User: The target is a DUF739 family protein from an unclassified Turicibacter.

Target sequence (residues unprefixed): MNKNKLKGKIVECGFTYKKMANFLGVSETTFTAKINGKTKFSIDEAKELSSRLCLNEDEILKIFFDKKLAKTQ

Starting antibody Fv (heavy chain H: and light chain L:, each numbered sequentially): VH: QVQLQQSGAELVKPGASVKLSCKASGYTFTDYDMQWVKQRPGQGLEWIGEIDPEEGVINYNQKFKGKATLTVDTSSSTAYMQLSSLTSEDSAVYYCANDRVAIDYWGQGTTLTVSS VL: DVVMTQTPLSLPVSLGDQASISCRSSQSDLPFDPALLIHWYLQKPGQSPKLLIYKGSKRASGVPDRFSGSGSGTDFTLKISRVEAEDLGVYFCSQEHGSLLTFGGGTKLEIK

Predicted complex (target, then binder):
Amino acid sequence: MNKNKLKGKIVECGFTYKKMANFLGVSETTFTAKINGKTKFSIDEAKELSSRLCLNEDEILKIFFDKKLAKTQ
Amino acid sequence: QVQLQQSGAELVKPGASVKLSCKASGYTFTDYDMQWVKQRPGQGLEWIGEIDPEEGVINYNQKFKGKATLTVDTSSSTAYMQLSSLTSEDSAVYYCANDRVAIDYWGQGTTLTVSS
Amino acid sequence: DVVMTQTPLSLPVSLGDQASISCRSSQSDLPFDPALLIHWYLQKPGQSPKLLIYKGSKRASGVPDRFSGSGSGTDFTLKISRVEAEDLGVYFCSQEHGSLLTFGGGTKLEIK
Repeated sequence: MNKNKLKGKIVECGFTYKKMANFLGVSETTFTAKINGKTKFSIDEAKELSSRLCLNEDEILKIFFDKKLAKTQ
Repeated sequence: QVQLQQSGAELVKPGASVKLSCKASGYTFTDYDMQWVKQRPGQGLEWIGEIDPEEGVINYNQKFKGKATLTVDTSSSTAYMQLSSLTSEDSAVYYCANDRVAIDYWGQGTTLTVSS
Repeated sequence: DVVMTQTPLSLPVSLGDQASISCRSSQSDLPFDPALLIHWYLQKPGQSPKLLIYKGSKRASGVPDRFSGSGSGTDFTLKISRVEAEDLGVYFCSQEHGSLLTFGGGTKLEIK
């Protein structure tokens, strides 16, 4: 997961970590652990974030799949 | 048990300003954004903007930049919207609403009449 | 600049009828799952709007299962399987686009 691109997108869209945590139904502490790469976002969480942040297909691949999919695609 | 109690109806002159209030109870005020929505008589809903009551982040509909100013007082769990340079186009019912995943609980609305 | 177009503007029904209300988004760059950003509200006469359906298909607390939401891409639908008198009023859809929010123009559900 490219955490710096994801963090940049959250700020660009005008959201706070609290708002993003509310969207996912998790605590702000849990969201902070996920955004910092300490724990992973689930597939459903990645879908929610991708829609809320208006990510296109390329951005989704670069942010959530860069370790595996970005190198093979 | 969530309640958003809005201030009473206002009758004002063109060119004046007005400050509308929205007092929250039944939840932790800083947990959710406060939304503001305009509804003219017989017309649809227009989103004005939102404010994060903890961090103070504000997002406006571009149409309302310079018209509306959103603030909060966390000590009284009250959100405010000031409308400036009033015209007859500003005559409407104004709602506050909290926002968790979507806009959820709405205040009763405040009717603003700009006399002309 | 997203516009939500609701149809019809007025929907006369008899009690017990099925009702269907449509919203179309002008958004050109579709998000991954557009339905997650779509919410539906009911404003009964003389009342504030109330959340009815969120994230395209999830019913808000206390909303009967005769209400359902569906749709994909730019086209979204609210259905009422059997209209009751308490369902009468104006229905609004909304779409989130980042931190921005746009409402549809409304559909008045009324008795024939």

Reply: The structures are computed, not measured, so every effect on binding is a prediction.

User: What does H:T30I/L:G98K do?

Reply: Predicted affinity is about the same, so the starting design remains the reference. H:30, in CDR-H1, hydrogen-bonds to K18 through its backbone with either side chain. In CDR-L3, lysine packs against C13 and C54, which glycine only grazes, but L:S99 loses its backbone-to-backbone hydrogen bond with C13. These changes may offset each other.

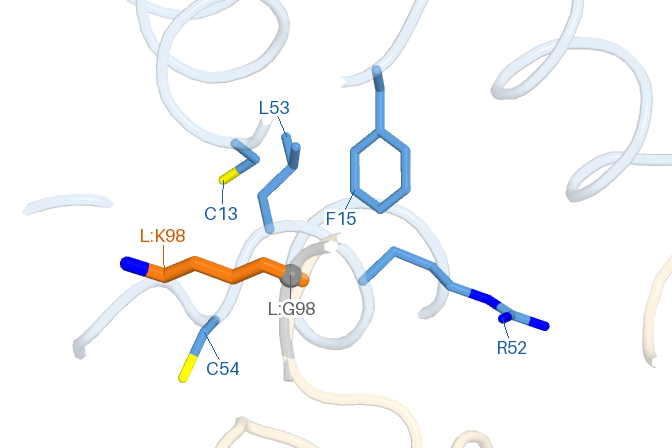
L:G98K near C13, F15, R52 and C54, with the old side chain gray, the new one orange and target residues blue. Only one of the repeated predictions is pictured each time, with dashes for its possible hydrogen bonds; the discussion ignores those that don't recur across predictions.

User: What about L:E96A, in CDR-L3?

Reply: It is predicted to bind better and becomes the reference. Alanine gives up a salt bridge with R52, and backbone hydrogen bonds from H:V101 to R52 and L:S99 to C13 also go. However, L:K55 no longer sits close to the like charge of R52, packs against F23 and E48, and hydrogen-bonds to the F23 backbone. The smaller residue probably allows a rearrangement worth more than the salt bridge.

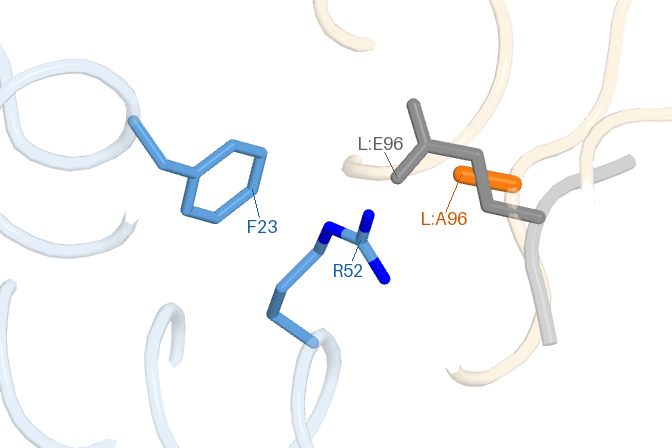
L:E96A with target residues F23 and R52.

User: How does H:N59Y fare?

Reply: Predicted affinity falls sharply. In the reference, this CDR-H2 asparagine hydrogen-bonds to the backbone of G14, in a target loop. The mutant has no reliable pose to inspect, but a bulky ring plausibly cannot fit where the short amide does.

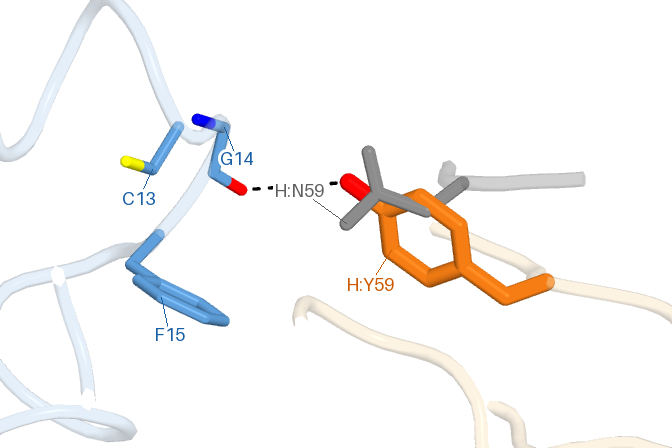
H:N59Y beside target residues C13, G14 and F15.

User: And L:L37D, in CDR-L1?

Reply: A large predicted loss. Leucine lies against F23, S51 and R52, and with aspartate the complex cannot be modeled with confidence. Although R52 is positive, partly burying a carboxylate beside F23 may cost more than any attraction returns.

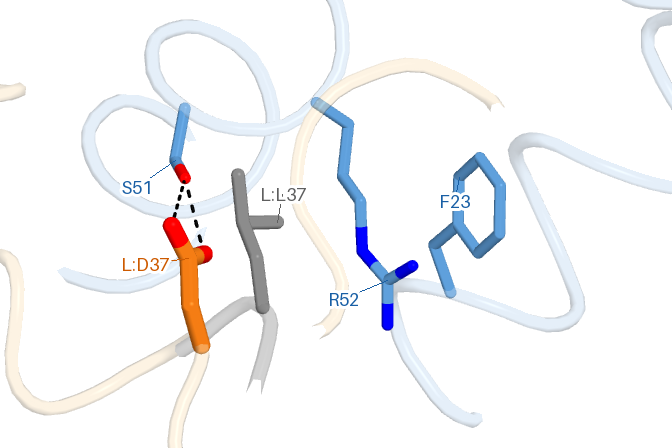
L:L37D with target residues F23, S51 and R52.

User: What happens with H:E54W?

Reply: It is predicted to bind far worse. This CDR-H2 glutamate forms a salt bridge with K18 while sitting near the like-charged E28. Tryptophan would remove the repulsion, but also the bridge, and add bulk at a charged site. Its placement is too uncertain to tell which matters most.

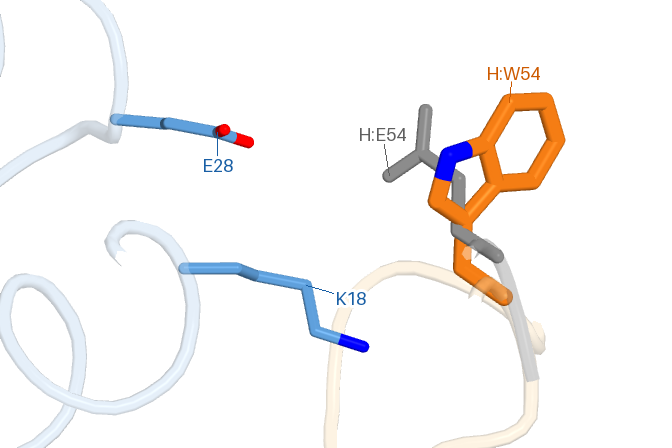
H:E54W near target residues K18 and E28.

User: What does H:R100G do in CDR-H3?

Reply: It is predicted to be severely damaging, and no dependable pose emerges. The arginine only brushes N22 and F23, so its direct contacts explain little. It may help hold the loop's shape, which flexible glycine would do poorly.

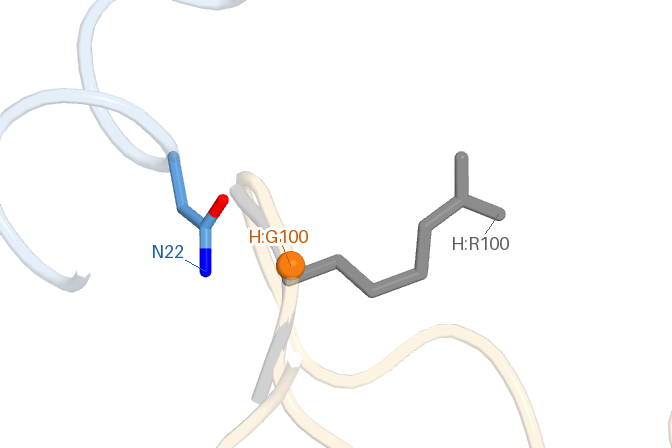
H:R100G near target residue N22.

User: How about H:G56L?

Reply: This edit is predicted to be tolerated, without a gain, so the reference stands. Neither glycine nor leucine at this CDR-H2 position makes lasting contact with the target, so the added side chain seems to have nothing to grip.

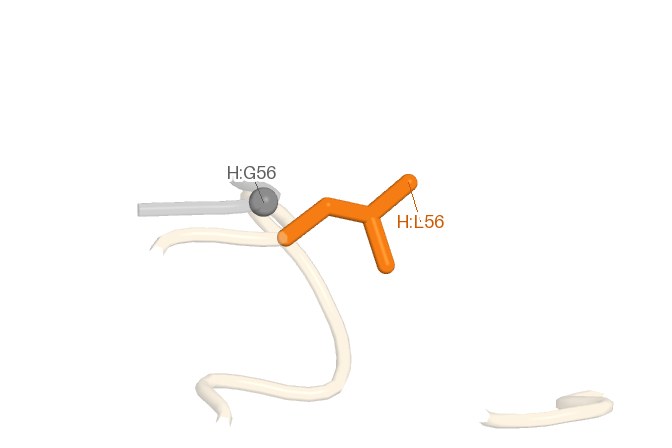
H:G56L, with no target residue close enough to draw.

User: And H:I103A?

Reply: Predicted affinity is lower. Neither side chain at this CDR-H3 position steadily touches the target, yet L:K55 stops packing against F23 and L:G98 loses the backbone hydrogen bond it makes to R52 in the reference. New packing of L:F32 on S50 does not compensate. Isoleucine may support the binding loops from within the antibody.

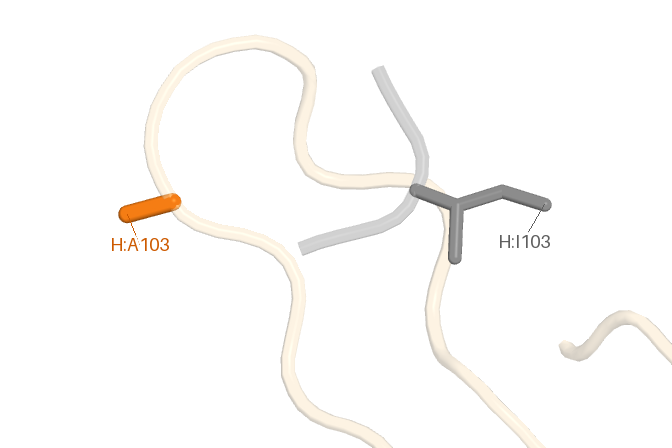
H:I103A, with the old binder laid onto the new pose and no target residue close enough to draw.

User: What is the effect of H:R100S?

Reply: The mutant is predicted to bind much worse. Serine skims N22 and F23 just as arginine does, and the differences lie elsewhere. H:D33 gains packing on K19 and H:V101 regains its bond to R52, while the L:K55 packing on F23 and the L:G98 bond to R52 disappear. Together with the glycine mutant, this suggests that arginine helps organize the interface indirectly.

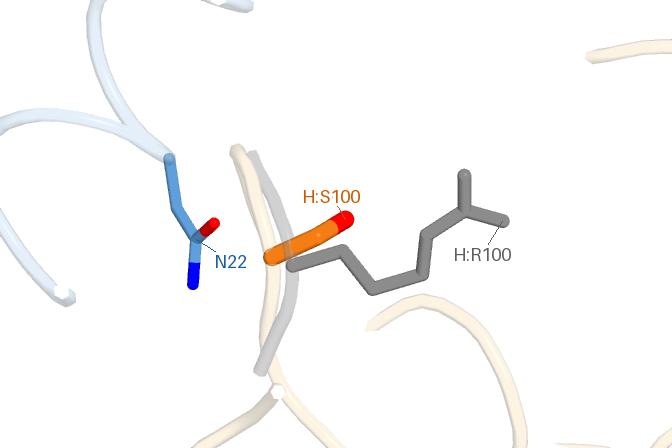
H:R100S near target residue N22.

User: What about H:D31W, in CDR-H1?

Reply: Predicted affinity drops steeply, and the model finds no convincing arrangement. H:D31 hydrogen-bonds to N22 through its backbone, which tryptophan could in principle do too. The large ring, or the loss of negative charge near the target's lysines, may be responsible.

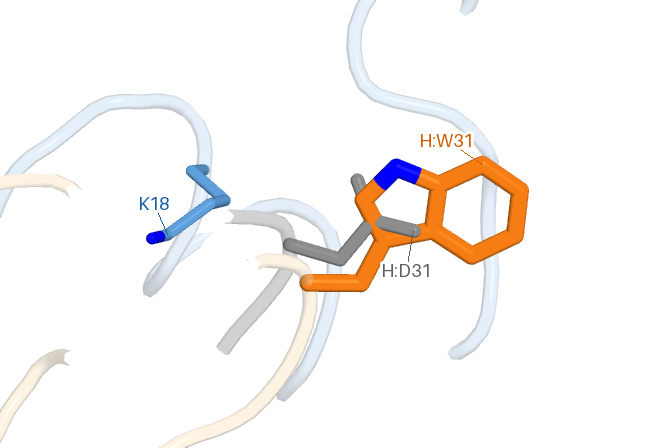
H:D31W near target residue K18.

User: How does L:G98D turn out?

Reply: It brings a large predicted loss, leaving the pose unresolved. The glycine backbone hydrogen-bonds to R52, and aspartate may disturb that geometry. Lysine is tolerated here in the earlier double mutant, on a different background, so the trouble may be specific to a short, acidic side chain.

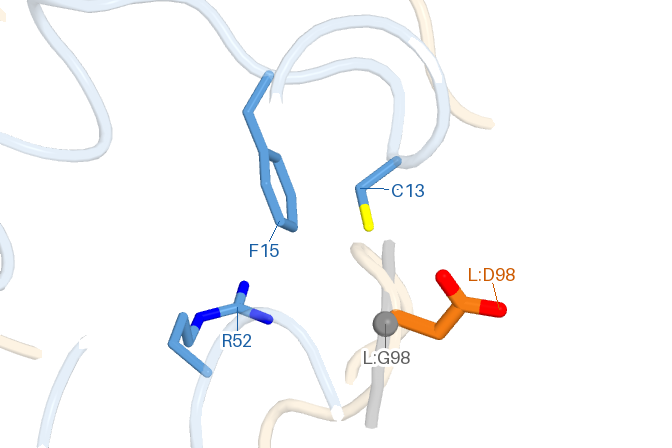
L:G98D laid onto the reference pose, with target residues C13, F15 and R52.

User: And the pair H:D33N/H:E55D?

Reply: Predicted affinity is far lower, with no trustworthy pose. H:D33N removes the charge behind a salt bridge with K19, while H:E55D shortens a side chain that rests on T16 near E28. The lost charge is a natural suspect, but the effects cannot be separated.

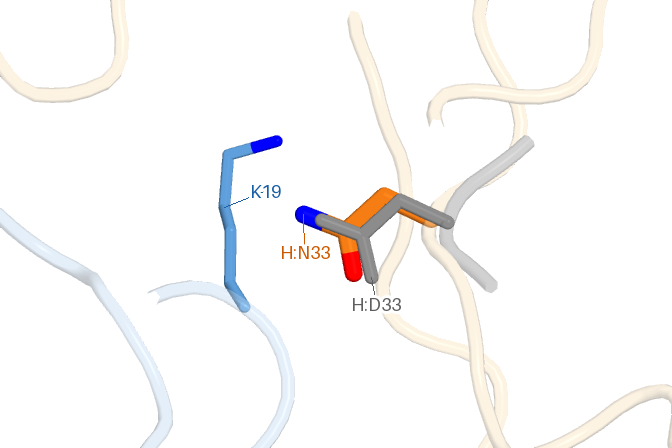
H:D33N laid onto the reference pose, with target residue K19.

User: What does L:L37N do?

Reply: Predicted affinity rises, and this mutant becomes the reference, keeping L:E96A. Leucine's packing against F23, S51 and R52 gives way to a hydrogen bond with the S51 backbone. Asparagine resembles aspartate in size, but it is neutral and can donate a hydrogen bond to a carbonyl, which may explain their opposite outcomes.

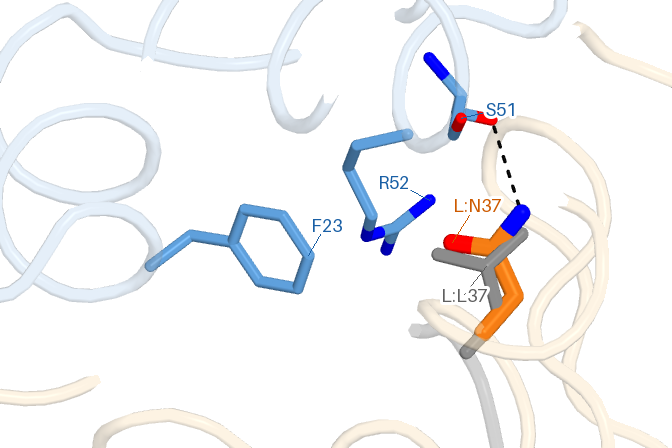
L:L37N with target residues F23, S51 and R52.

User: What about H:D31S/H:R100Q?

Reply: The pair is predicted to bind worse. Serine keeps the backbone bond to N22, which glutamine only grazes. Some packing appears on K19, S51 and F15, but L:K55 loses its hold on F23 and L:G98 its bond to R52. This resembles H:R100S, though neither edit is isolated here.

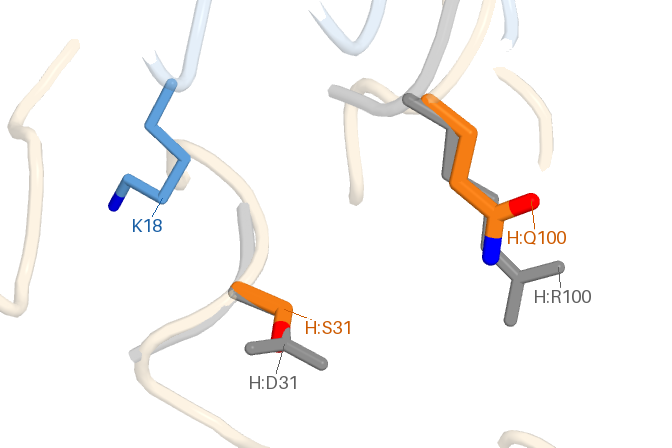
H:D31S/H:R100Q, with target residue K18.

User: How does H:D99E fare?

Reply: Predicted affinity is essentially unchanged, and the edit is not carried forward from this mutant. Both acids at this CDR-H3 position form a salt bridge with K19, whose flexible side chain can presumably accommodate either length.

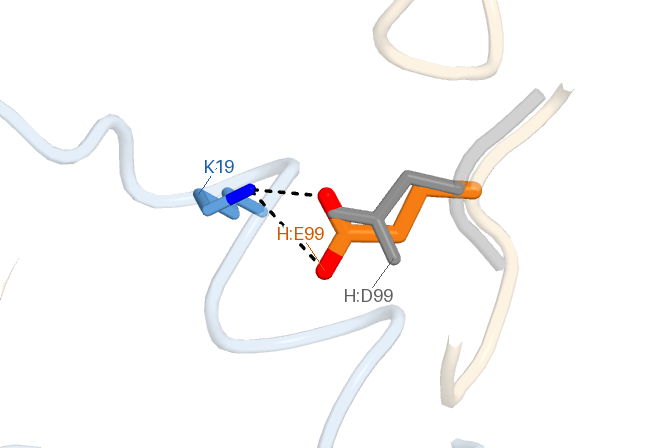
H:D99E with target residue K19.

User: And H:D99E/L:L36P together?

Reply: The combination is predicted to be advantageous, and both edits join the reference. H:E99 keeps the K19 salt bridge, proline packs against E48 and S51 as leucine does, and L:F32 loses its packing on K47. Since H:D99E alone is neutral, L:L36P probably supplies the gain, alone or in concert with it. The contacts do not show why, though proline may stiffen CDR-L1 in a suitable shape.

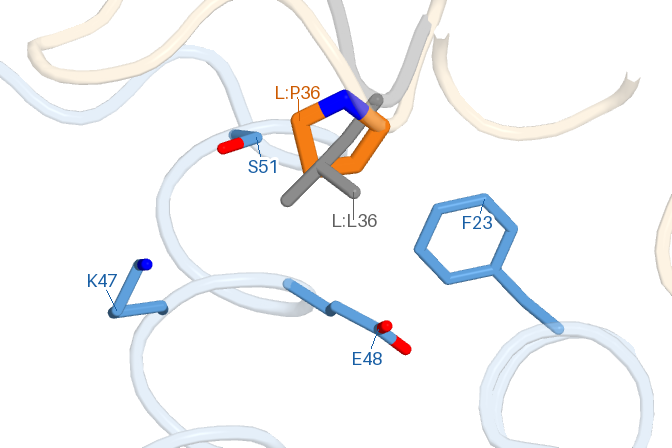
L:L36P with target residues F23, K47, E48 and S51.

User: What happens with H:R100Q/L:P36H?

Reply: Predicted affinity falls a long way. Histidine hydrogen-bonds to E48 and still packs on S51, while glutamine only brushes F23, but the pose shifts. L:P31 and L:D33 lose their contacts with S51, and L:K55 loses its bond to the F23 backbone and again approaches R52. Added contacts from H:D33 to K19 and H:V101 to R52 do not make up for this. Either edit, or both, could be the cause.

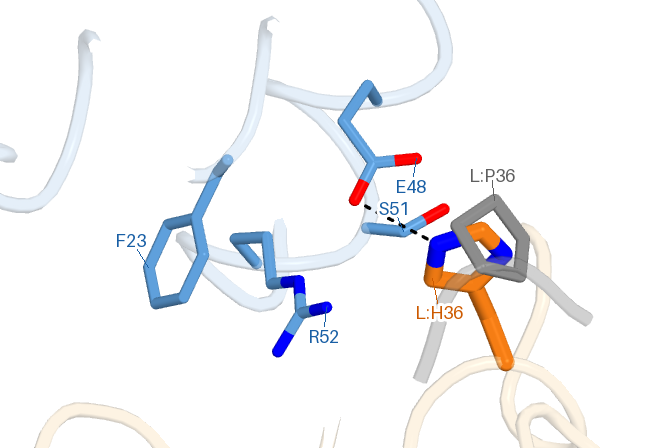
L:P36H with target residues F23, E48, S51 and R52.

User: And L:N37L?

Reply: It is predicted to bind far worse, so asparagine stays. Leucine packs against S51 and R52, but its side chain cannot hydrogen-bond to the S51 backbone. L:P31 also loses its packing on C54, and L:A96 its packing on R52. This reversal supports the value of the amide at L:37.

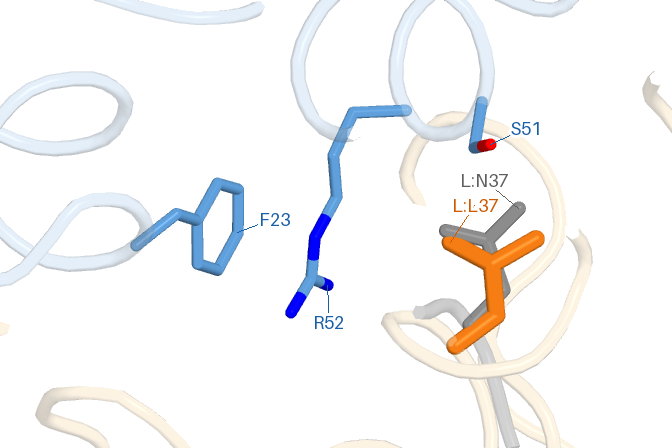
L:N37L with target residues F23, S51 and R52.

User: Which design is best overall, and what does this target want from a binder?

Reply: The best carries H:D99E/L:L36P/L:L37N/L:E96A. It is predicted to bind far better than the start, with moderate confidence in the modeled interface.

Final sequence: VH: QVQLQQSGAELVKPGASVKLSCKASGYTFTDYDMQWVKQRPGQGLEWIGEIDPEEGVINYNQKFKGKATLTVDTSSSTAYMQLSSLTSEDSAVYYCANERVAIDYWGQGTTLTVSS VL: DVVMTQTPLSLPVSLGDQASISCRSSQSDLPFDPAPNIHWYLQKPGQSPKLLIYKGSKRASGVPDRFSGSGSGTDFTLKISRVEAEDLGVYFCSQAHGSLLTFGGGTKLEIK

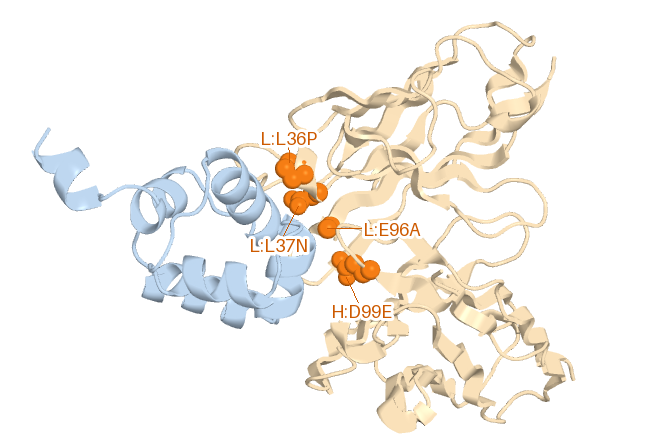
The final complex, with the target pale blue, the binder pale orange and side chains that differ from the start as orange spheres.

The predictions favor an acidic heavy-chain surface facing the target's helical lysines. H:D33, H:E50 and either acid at H:99 pair with K19, while H:D52 and H:E54 pair with K18. Around them, H:N59 bonds to the G14 backbone, and the backbones of H:T30 and H:D31 bond to K18 and N22. Large aromatics at H:31, H:54 or H:59 are best avoided.

On the light chain, the predictions favor compact, neutral residues along the helix bearing E48, S51 and R52: proline at L:36, asparagine at L:37 to bond with the S51 backbone, and alanine at L:96 against R52. Glycine at L:98 bonds to R52 through its backbone, while L:K55 and L:K58 pair with E48, and L:K55 also holds F23. Acids at L:37, L:96 or L:98 are disfavored despite the nearby arginine.

Finally, the predictions favor keeping H:R100 and H:I103, which make little or no contact with the target but appear to support the residues that do.